Designing a nanobody against stage 0 sporulation protein F

The target is stage 0 sporulation protein F, a two-component response regulator from Bacillaceae.

Target sequence: MVILVVDDEIGIRLLLEDILSHEGFTVITAENGKEALKQIEIHSIDLMMLDYKLPIIDGIEVVQHLHKNNCGIPVILMSGLIETASEKTENFPQVKSLLEKPFDIQKVVQLVKDILAKSS

Starting nanobody, numbered sequentially along the chain: QVQLQESGGGLVQAGGSLRLSCAASGTSFIILVAGWYRQAPGKERELVAGIGIFGATKYADSVKGRFTISRDNAKNTVYLQMNSLKPEDTAVYYCAVMVRFLSGEPGYVGYWGQGTQVTVSS

Structure prediction before any mutation:
């Protein structure tokens, strides 16, 4: 299972890479939306953890790209402003969950496992 | 709260070695991620090395093969071994951590050290 982690904060990318790799997932990272879209083209991504606020191409633009191209990659959207992110993404079926920052590490691992178990 | 105490900086000749230490103290916490950052005069702060709780590491390309990050969880201390030092490594080095407190709200909180000067003379 391949997880793409998209966040402009290097500490968050390392945190998620460390814990998800420890759980046995393959983790790919991107620091902005443009790099994220490139990784989606190169790799078969099973789940994306996506920061709402990103430089260059932001999180909403990434979700819009997935929708426009009929890409069914499930998305966990991460935000420090969960209400705004919820409003902007409520009509995109790719967004399976919202995760408020700062998040609980144990809940992240369980959330990832739950979403991946449901994708068939 | 968490306080970070950096040590081990100083003046060293090119080709020499230094070992930086960052001791974290406070009430009942776990370091999830730690890193060393550096800032030279007139430049932006950059990541040098980072380490996760399960041992994943990341290094800047400019220091790969020369610098090693490590951690001692029993001492809540993060180390940066700097070998084959170059004048370009001259900077203020900052320790940064992301911690989880064992009580209170789940999640993480970040802390920065005050920095330690490393000067590499030619």
């Amino acid at each position: 299972m391949v997880i793409l982690v998209v966040d402009d904060e290097i500490g968050i990318r390392l945190l998620l890479e460390d814990i998800l790799s420890h759980e046995g997932f393959t983790v790919i990272t991107a620091e902005n939306g443009k790099e994220a879209l490139k990784q989606i083209e190169i790799h078969s991504i099973d789940l994306m953890m996506l920061d709402y606020k990103l430089p260059i191409i932001d999180g909403i633009e990434v979700v819009q790209h997935l929708h426009k191209n009929n890409c069914g990659i499930p998305v966990i959207l991460m935000s420090g402003l969960i209400e705004t992110a919820s409003e902007k993404t409520e009509n995109f079926p790719q967004v399976k969950s919202l995760l408020e920052k700062p998040f609980d590490i144990q809940k992240v691992v369980q959330l990832v496992k739950d979403i991946l178990a449901k994708s068939s | 709260q968490v306080q970070l105490q950096e040590s081990g900086g100083g003046l060293v000749q090119a080709g020499g070695s230094l070992r930086l230490s960052c001791a974290a103290s406070g009430t009942s916490f776990i370091i999830l991620v730690a890193g060393w950052y550096r800032q030279a005069p007139g430049k932006e702060r950059e990541l040098v090395a980072g380490i996760g709780i399960f041992g994943a590491t990341k290094y800047a390309d400019s220091v790969k093969g020369r610098f090693t990050i490590s951690r001692d969880n029993a001492k809540n201390t993060v180390y940066l071994q700097m070998n084959s030092l170059k004048p370009e490594d001259t900077a203020v080095y900052y320790c940064a951590v992301m911690v989880r407190f064992l009580s209170g709200e789940p999640g993480y909180v970040g802390y920065w050290g005050q920095g330690t000067q490393v000067t590499v003379s030619s």

All structures and binding effects described here are computer predictions, not measurements.

The first mutant carries A56N and K58M in the binder's CDR2. A56 rests against the target's D18 and hydrogen-bonds to it through the backbone, while K58 leans on the target's I10. Might this mutant be expected to bind more poorly than the starting design? No, binding should be similar. N56 adds a side-chain hydrogen bond to D18, and M58 reaches the target's L14 as well as I10. These additions bring no net benefit, and the starting design stays.

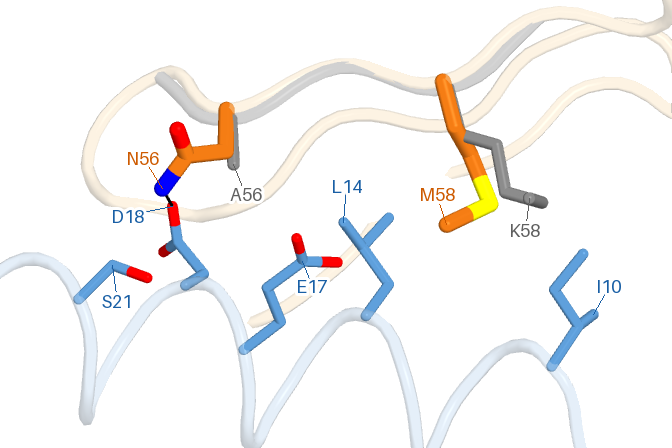
A56N and K58M near the target's I10, L14 and D18, with old side chains in gray, new ones in orange and target residues in blue. Only one of the repeated predictions is pictured each time, with dashes for its possible hydrogen bonds; only those that persist from model to model count as bonds in the text.

The next mutant combines V33I, G52I and Y108R. The binder's V33, in CDR1, touches the target's L14 and L15, and G52, in CDR2, grazes L14 and D18. Y108, in CDR3, lies against the target's I12, L15, P102 and F103. Do these edits strengthen or weaken the predicted complex? They weaken it greatly, and no reliable binding arrangement emerges. Crowding at 52 or a charge in the oily patch around 108 could be responsible, but this mutant cannot separate the causes.

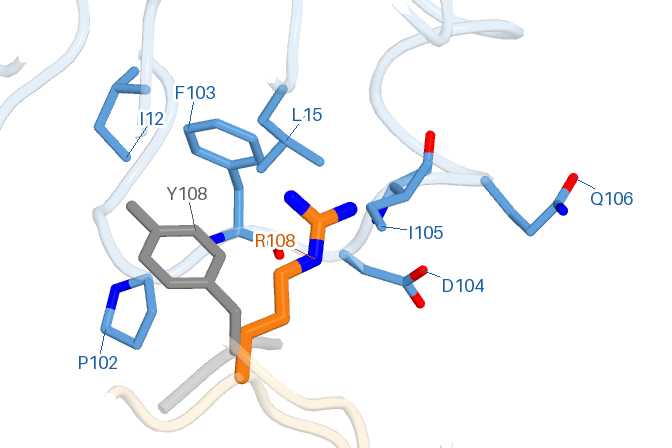
Y108R, overlaid on the earlier design's pose, near the target's I12, L15, P102 and F103.

Now take G52F alone, replacing the binder glycine that skims the target's L14 and D18. What does it do to predicted binding? It weakens binding severely, again leaving the binder's placement uncertain. Glycine probably lets CDR2 approach the target's helix, or adopt a shape that bulky residues prevent. That would fit the mutant containing G52I too.

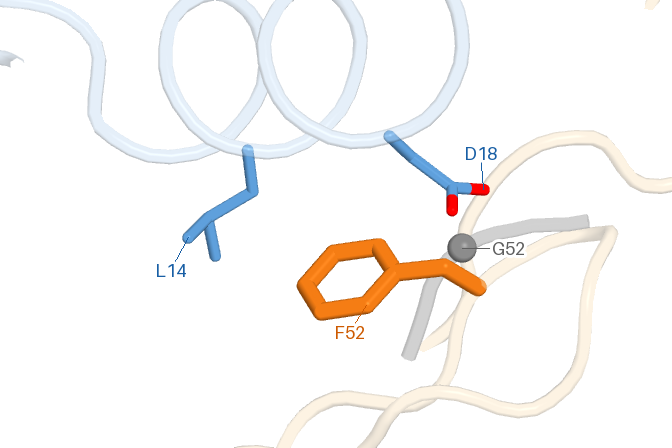
G52F beside the target's L14 and D18.

Consider A56V, M98H and Y108D. The binder's A56 sits on the target's D18, M98 in CDR3 touches G11, and Y108 covers I12, L15, P102 and F103. Do these edits give better predicted affinity than the best design so far? No, far poorer affinity. V56 keeps the D18 contacts and adds L14, and H98 still meets G11. D108 touches L15 and forms a backbone hydrogen bond with F103, but gives up the ring's other packing, while the binder's L32 loses the target's I105. Lost nonpolar contact is a plausible cause, though no single edit can be blamed.

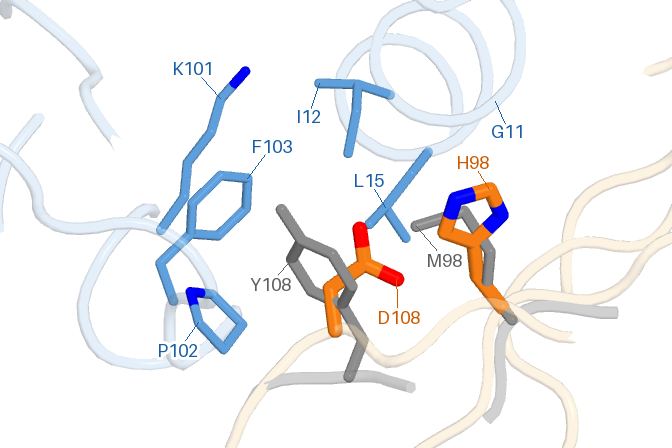
Y108D and M98H near the target's G11, I12, L15, P102 and F103.

In CDR1, L32I swaps a leucine that touches the target's L15 and I105 for its isomer. Might this mutant be expected to bind more poorly? Yes, much poorer binding is expected. I32 touches the same residues, so the contacts do not explain it. Isoleucine branches closer to the backbone, which may disturb the loop or its fit.

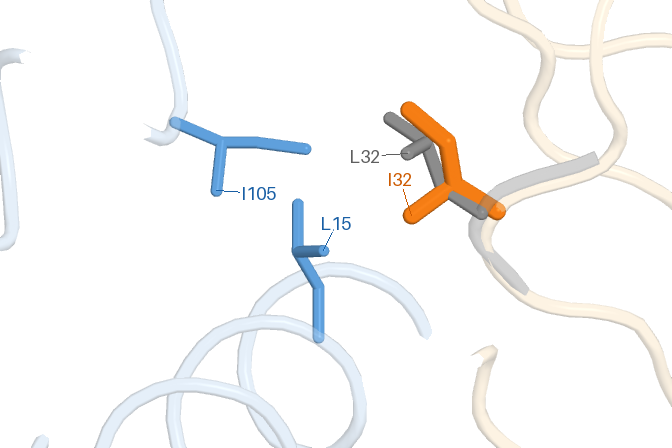
L32I against the target's L15 and I105.

I53N and F54V change neighbours in CDR2. Both original residues hydrogen-bond to the target's D18 through the backbone, and F54 also lies along D18, I19 and H22. Does the pair strengthen or weaken the modelled complex? It weakens it greatly. Both backbone bonds survive, and the binder's M98 gains the target's I12, but V54 misses I19 and the binder's A56 loses its hold on D18. Together the edits seem to loosen the loop's seat on the helix.

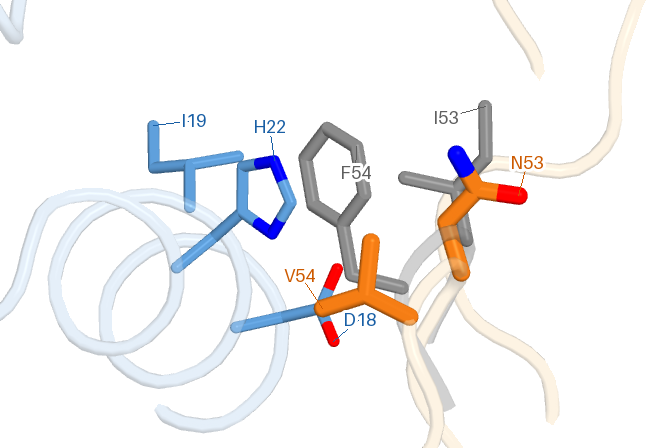
F54V and I53N near the target's D18, I19 and H22.

R100Q and G110D both fall in CDR3, where R100 brushes the target's Q106 and G110 has no lasting contact. What do they do to predicted binding? They strengthen it, and this mutant becomes the best design so far. Q100 lightly touches the target's I105, D110 still has no steady partner, and the binder's M98 now reaches the target's L15. The loop may settle better, or a less positive binder may suit this acidic target. Neither edit can be credited alone.

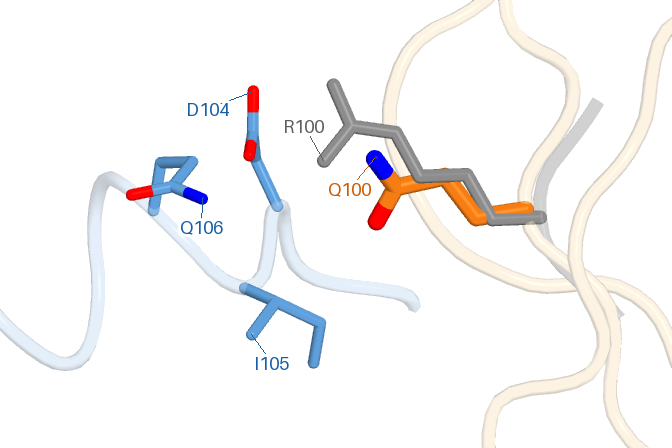
R100Q near the target's D104, I105 and Q106.

With those two edits carried forward, Y108E replaces the binder's ring over the target's I12, L15, P102 and F103. Does it give better predicted affinity than the best design so far? No, poorer affinity. E108 keeps I12 and P102 and hydrogen-bonds to the backbone of F103, but no longer packs against L15 or F103. A polar bond apparently cannot repay the loss of a broad ring on this nonpolar surface.

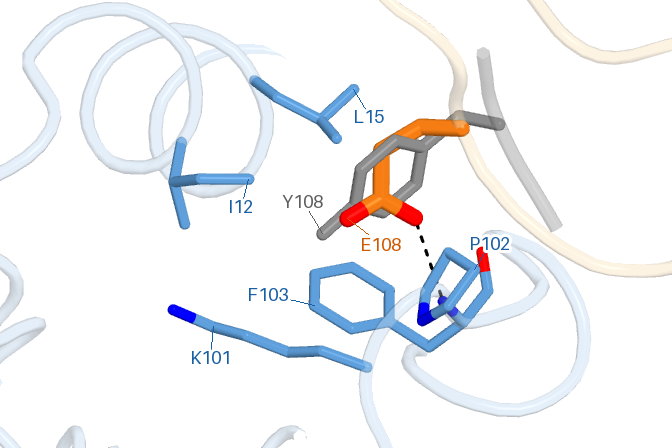
Y108E among the target's I12, L15, P102 and F103.

Another mutant pairs I51F with Y108M. The binder's I51, in CDR2, only grazes the target's L14, while Y108 spans I12, L15, P102 and F103. Might it be expected to bind more poorly? Yes, far more poorly, with no dependable placement on the target. Methionine may be too slender to replace the ring, or F51 may distort CDR2. Either could contribute.

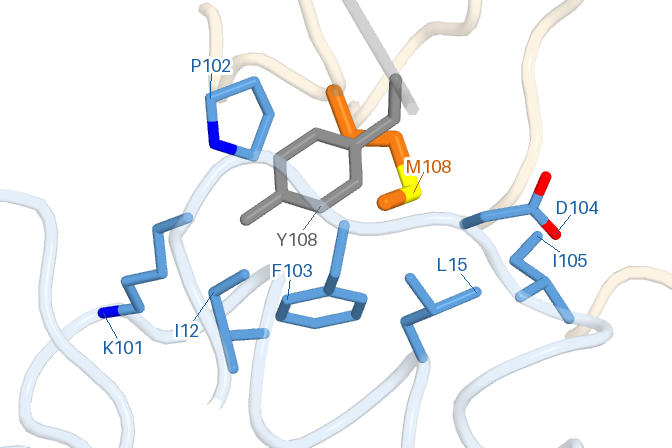
Y108M near the target's I12, L15, P102 and F103.

F54R puts a positive charge where the binder's ring meets the target's D18, I19 and H22. Does it strengthen or weaken the predicted complex? It weakens it. R54 keeps the backbone bond and still touches D18 and H22, but forms no salt bridge with D18. Like V54, it loses I19, suggesting that a ring fits this spot better.

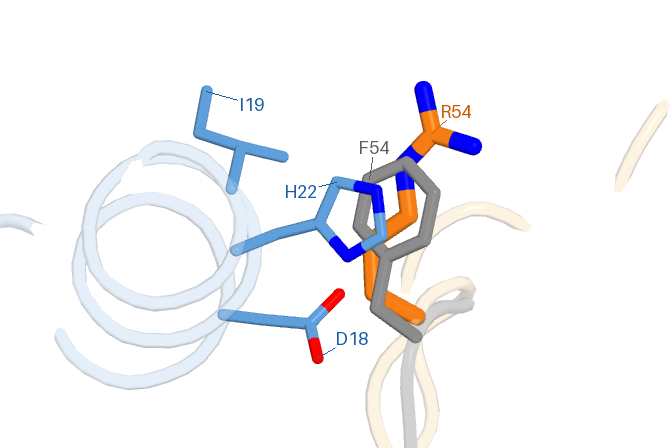
F54R beside the target's D18, I19 and H22.

What does I51M, at the binder position that grazes the target's L14, do to predicted binding? Nothing notable; binding holds steady. M51 touches L14 just as lightly, so this position seems to tolerate a flexible side chain of similar size. The edit is not kept.

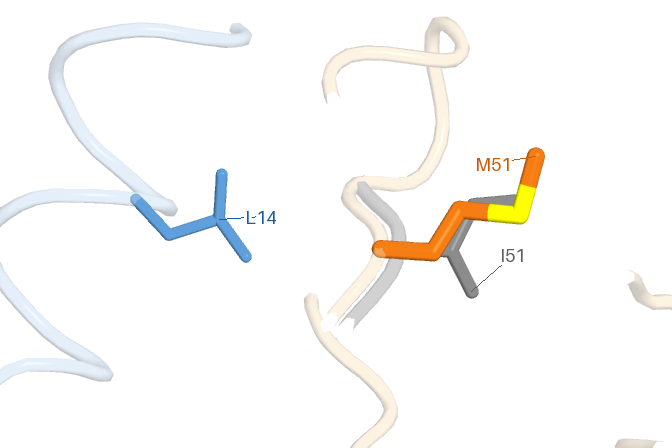
I51M near the target's L14.

G50N, F54H and K58G come together in CDR2. G50 skims the target's L14, F54 covers D18, I19 and H22, and K58 rests on I10. Does this mutant have better predicted affinity than the best design so far? Yes, and all three edits are carried forward. N50 sits against L14, H54 preserves the old ring's contacts, and G58 leaves I10 and only brushes L14. The binder's V33 loses L14. Asparagine may fill a gap that glycine left, though this comparison cannot divide the credit.

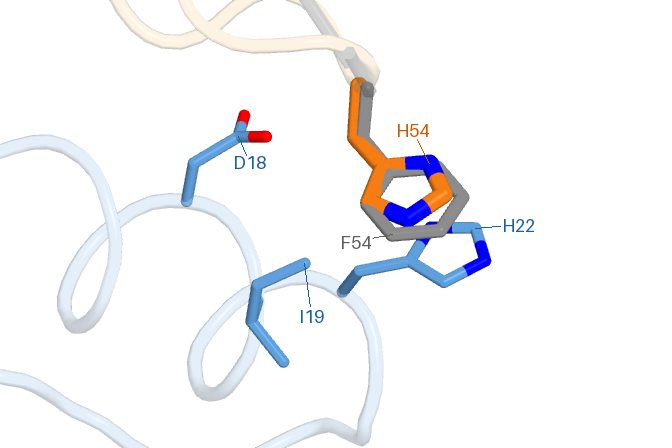
F54H against the target's D18, I19 and H22.

From that design come H54N, A56K and Y108D. The binder's H54 lies on the target's D18, I19 and H22, A56 holds D18, and Y108 covers I12, L15, P102 and F103. Might this mutant be expected to bind more poorly? Yes, far more poorly, and how it would sit is unclear. Losing rings at two separate patches is a likely reason, although the lysine may also matter.

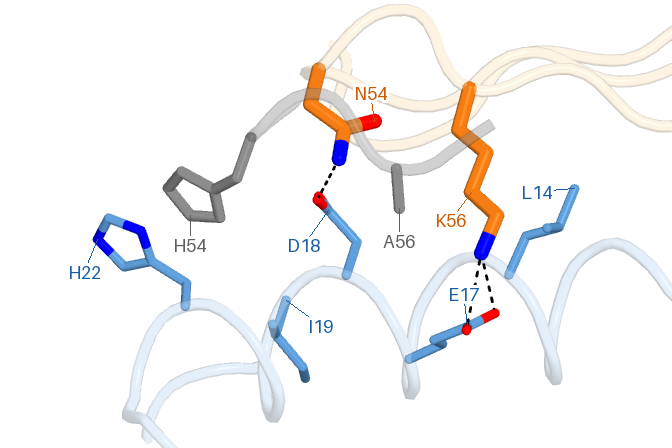
H54N and A56K near the target's L14, D18, I19 and H22.

N50G restores the original glycine where the binder's asparagine presses on the target's L14. Does it strengthen or weaken the modelled complex? It weakens it. G50 makes only glancing contact with L14, and although the binder's V33 regains that leucine, it does not compensate. This isolates N50 as useful alongside H54 and G58, probably because it fills space against L14.

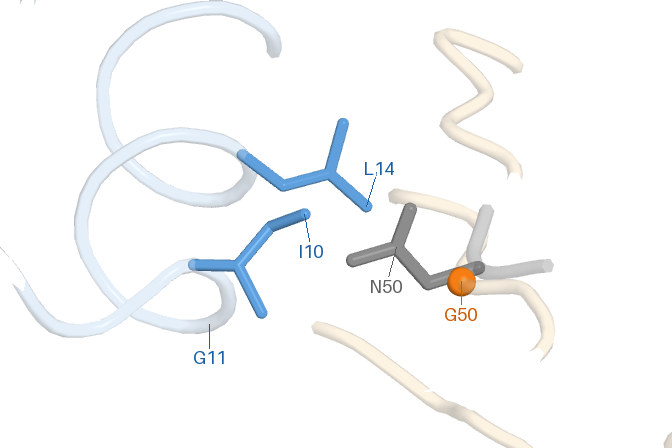
N50G near the target's I10, G11 and L14.

In CDR3, G107D adds a side chain to a glycine that passes lightly over the target's P102, F103 and D104. What does it do to predicted binding? It weakens binding, even though D107 makes firmer contact with P102. A negative charge near the target's D104 may be unwelcome, or the binder's loop may need glycine's flexibility.

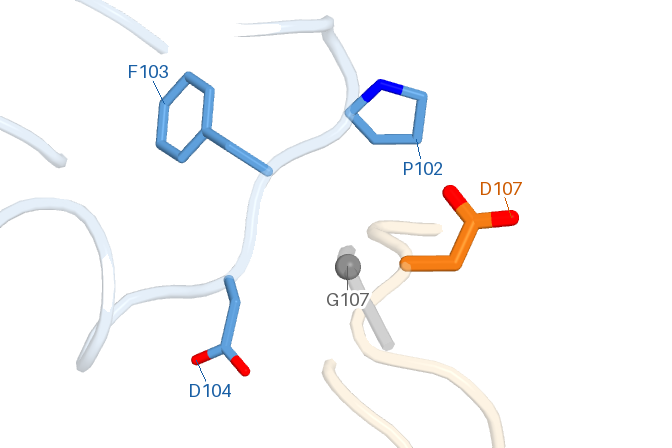
G107D beside the target's P102, F103 and D104.

L32Y places an aromatic ring where the binder's leucine touches the target's L15 and I105. Does it give better predicted affinity than the best design so far? Yes, better affinity, and the edit is kept. Y32 touches the same pair, but CDR3 changes its contacts. The binder's Q100 now hydrogen-bonds to the target's D104 and to the backbone of I105. The binder's Y108 trades L15 for I105 and gains a backbone hydrogen bond with F103. The larger residue, free of isoleucine's early branch, may brace CDR3 against the target.

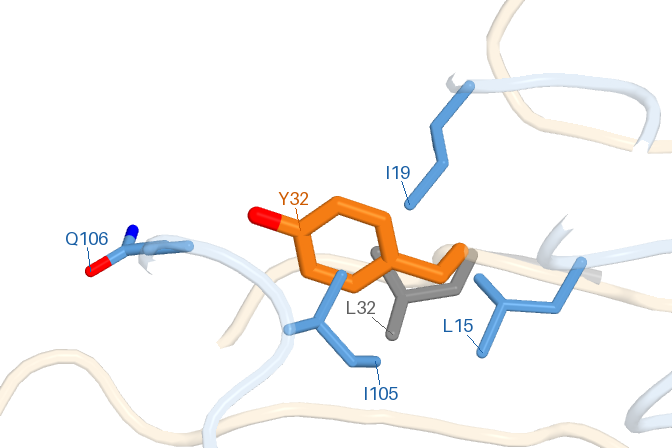
L32Y near the target's L15, I19 and I105.

On this background come I51V, L102Y and Y108K. The binder's I51 grazes the target's L14, and the binder's L102 brushes Q106. Y108 contacts the target's I12, P102, F103 and I105, with its backbone bond to F103. Might this mutant be expected to bind more poorly? Yes, poorer binding is expected. V51 still grazes L14, and Y102 finds no lasting partner. K108 keeps I12, I105 and the backbone bond, but stops packing against P102 and F103, while the binder's Q100 gains packing with I105. The missing ring is a reasonable suspect, though the edits are not separated.

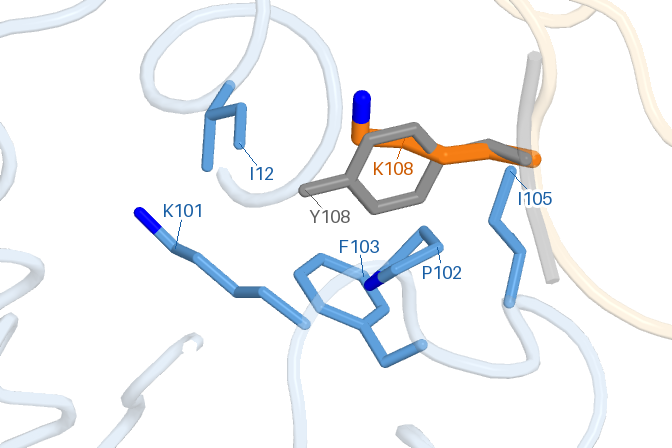
Y108K among the target's I12, P102, F103 and I105.

Now Y108R alone replaces the binder's tyrosine on the target's I12, P102, F103 and I105. Does it strengthen or weaken the predicted complex? It weakens it. R108 forms a salt bridge with the target's E9 and keeps I12, and the binder's Q100 settles against I105. However, R108 loses P102, I105 and F103, backbone bond included. As with glutamate, a new polar interaction seems worth less than the ring's coverage.

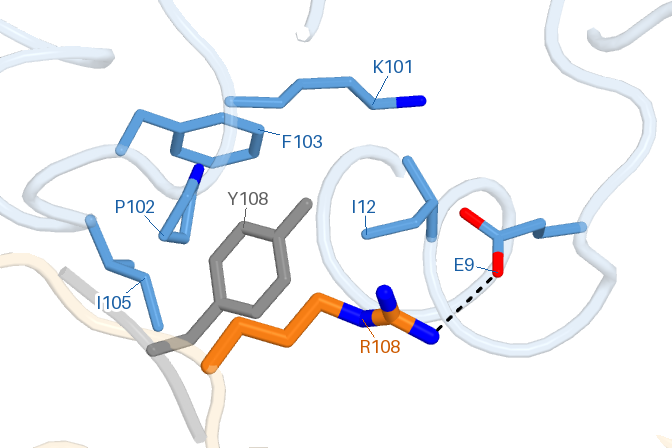
Y108R near the target's E9, I12, P102, F103 and I105.

The best design overall is the one that introduced L32Y, and it also carries G50N, F54H, K58G, R100Q and G110D. It is predicted to bind far better than the starting nanobody, with a confidently modelled interface.

Final sequence: QVQLQESGGGLVQAGGSLRLSCAASGTSFIIYVAGWYRQAPGKERELVANIGIHGATGYADSVKGRFTISRDNAKNTVYLQMNSLKPEDTAVYYCAVMVQFLSGEPGYVDYWGQGTQVTVSS

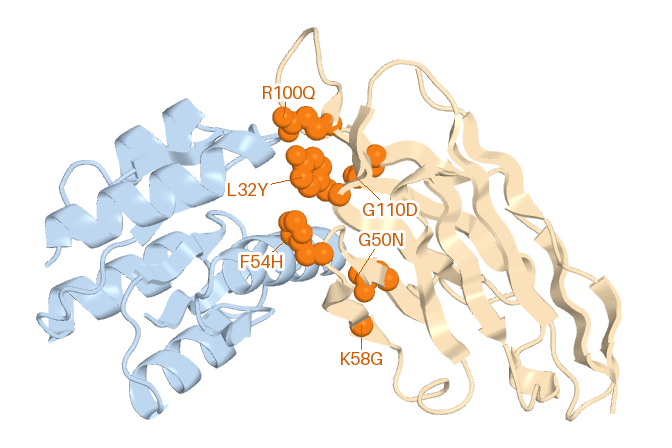
The final complex, with the target in pale blue, the binder in pale orange and the side chains that differ from the start as orange spheres.

What, then, does this target want? Along its helix from I10 to H22, the predictions favor a closely seated CDR2, with the backbone of binder residues 53 to 56 hydrogen-bonding to the target's D18. They favor glycine at binder position 52, asparagine over glycine at 50 against the target's L14, and a ring at 54, histidine or phenylalanine, reaching the target's I19 and H22. The binder's V33, L47 and M98 supply nonpolar contact with the target's L15, I10 and G11, though none was tested alone.

Where that helix meets the target's stretch from P102 to I105, the predictions favor tyrosines at binder positions 32 and 108. The binder's Q100, which arrived together with D110, offers hydrogen bonds to the target's D104 and I105, and the binder's P106 rests on D104.

The predictions argue against bulk at binder position 52, isoleucine at 32, arginine at 54 and aspartate at 107. Most consistently, they argue against giving up Y108: every mutant lacking it is predicted to bind worse, even when a hydrogen bond or salt bridge appears in its place.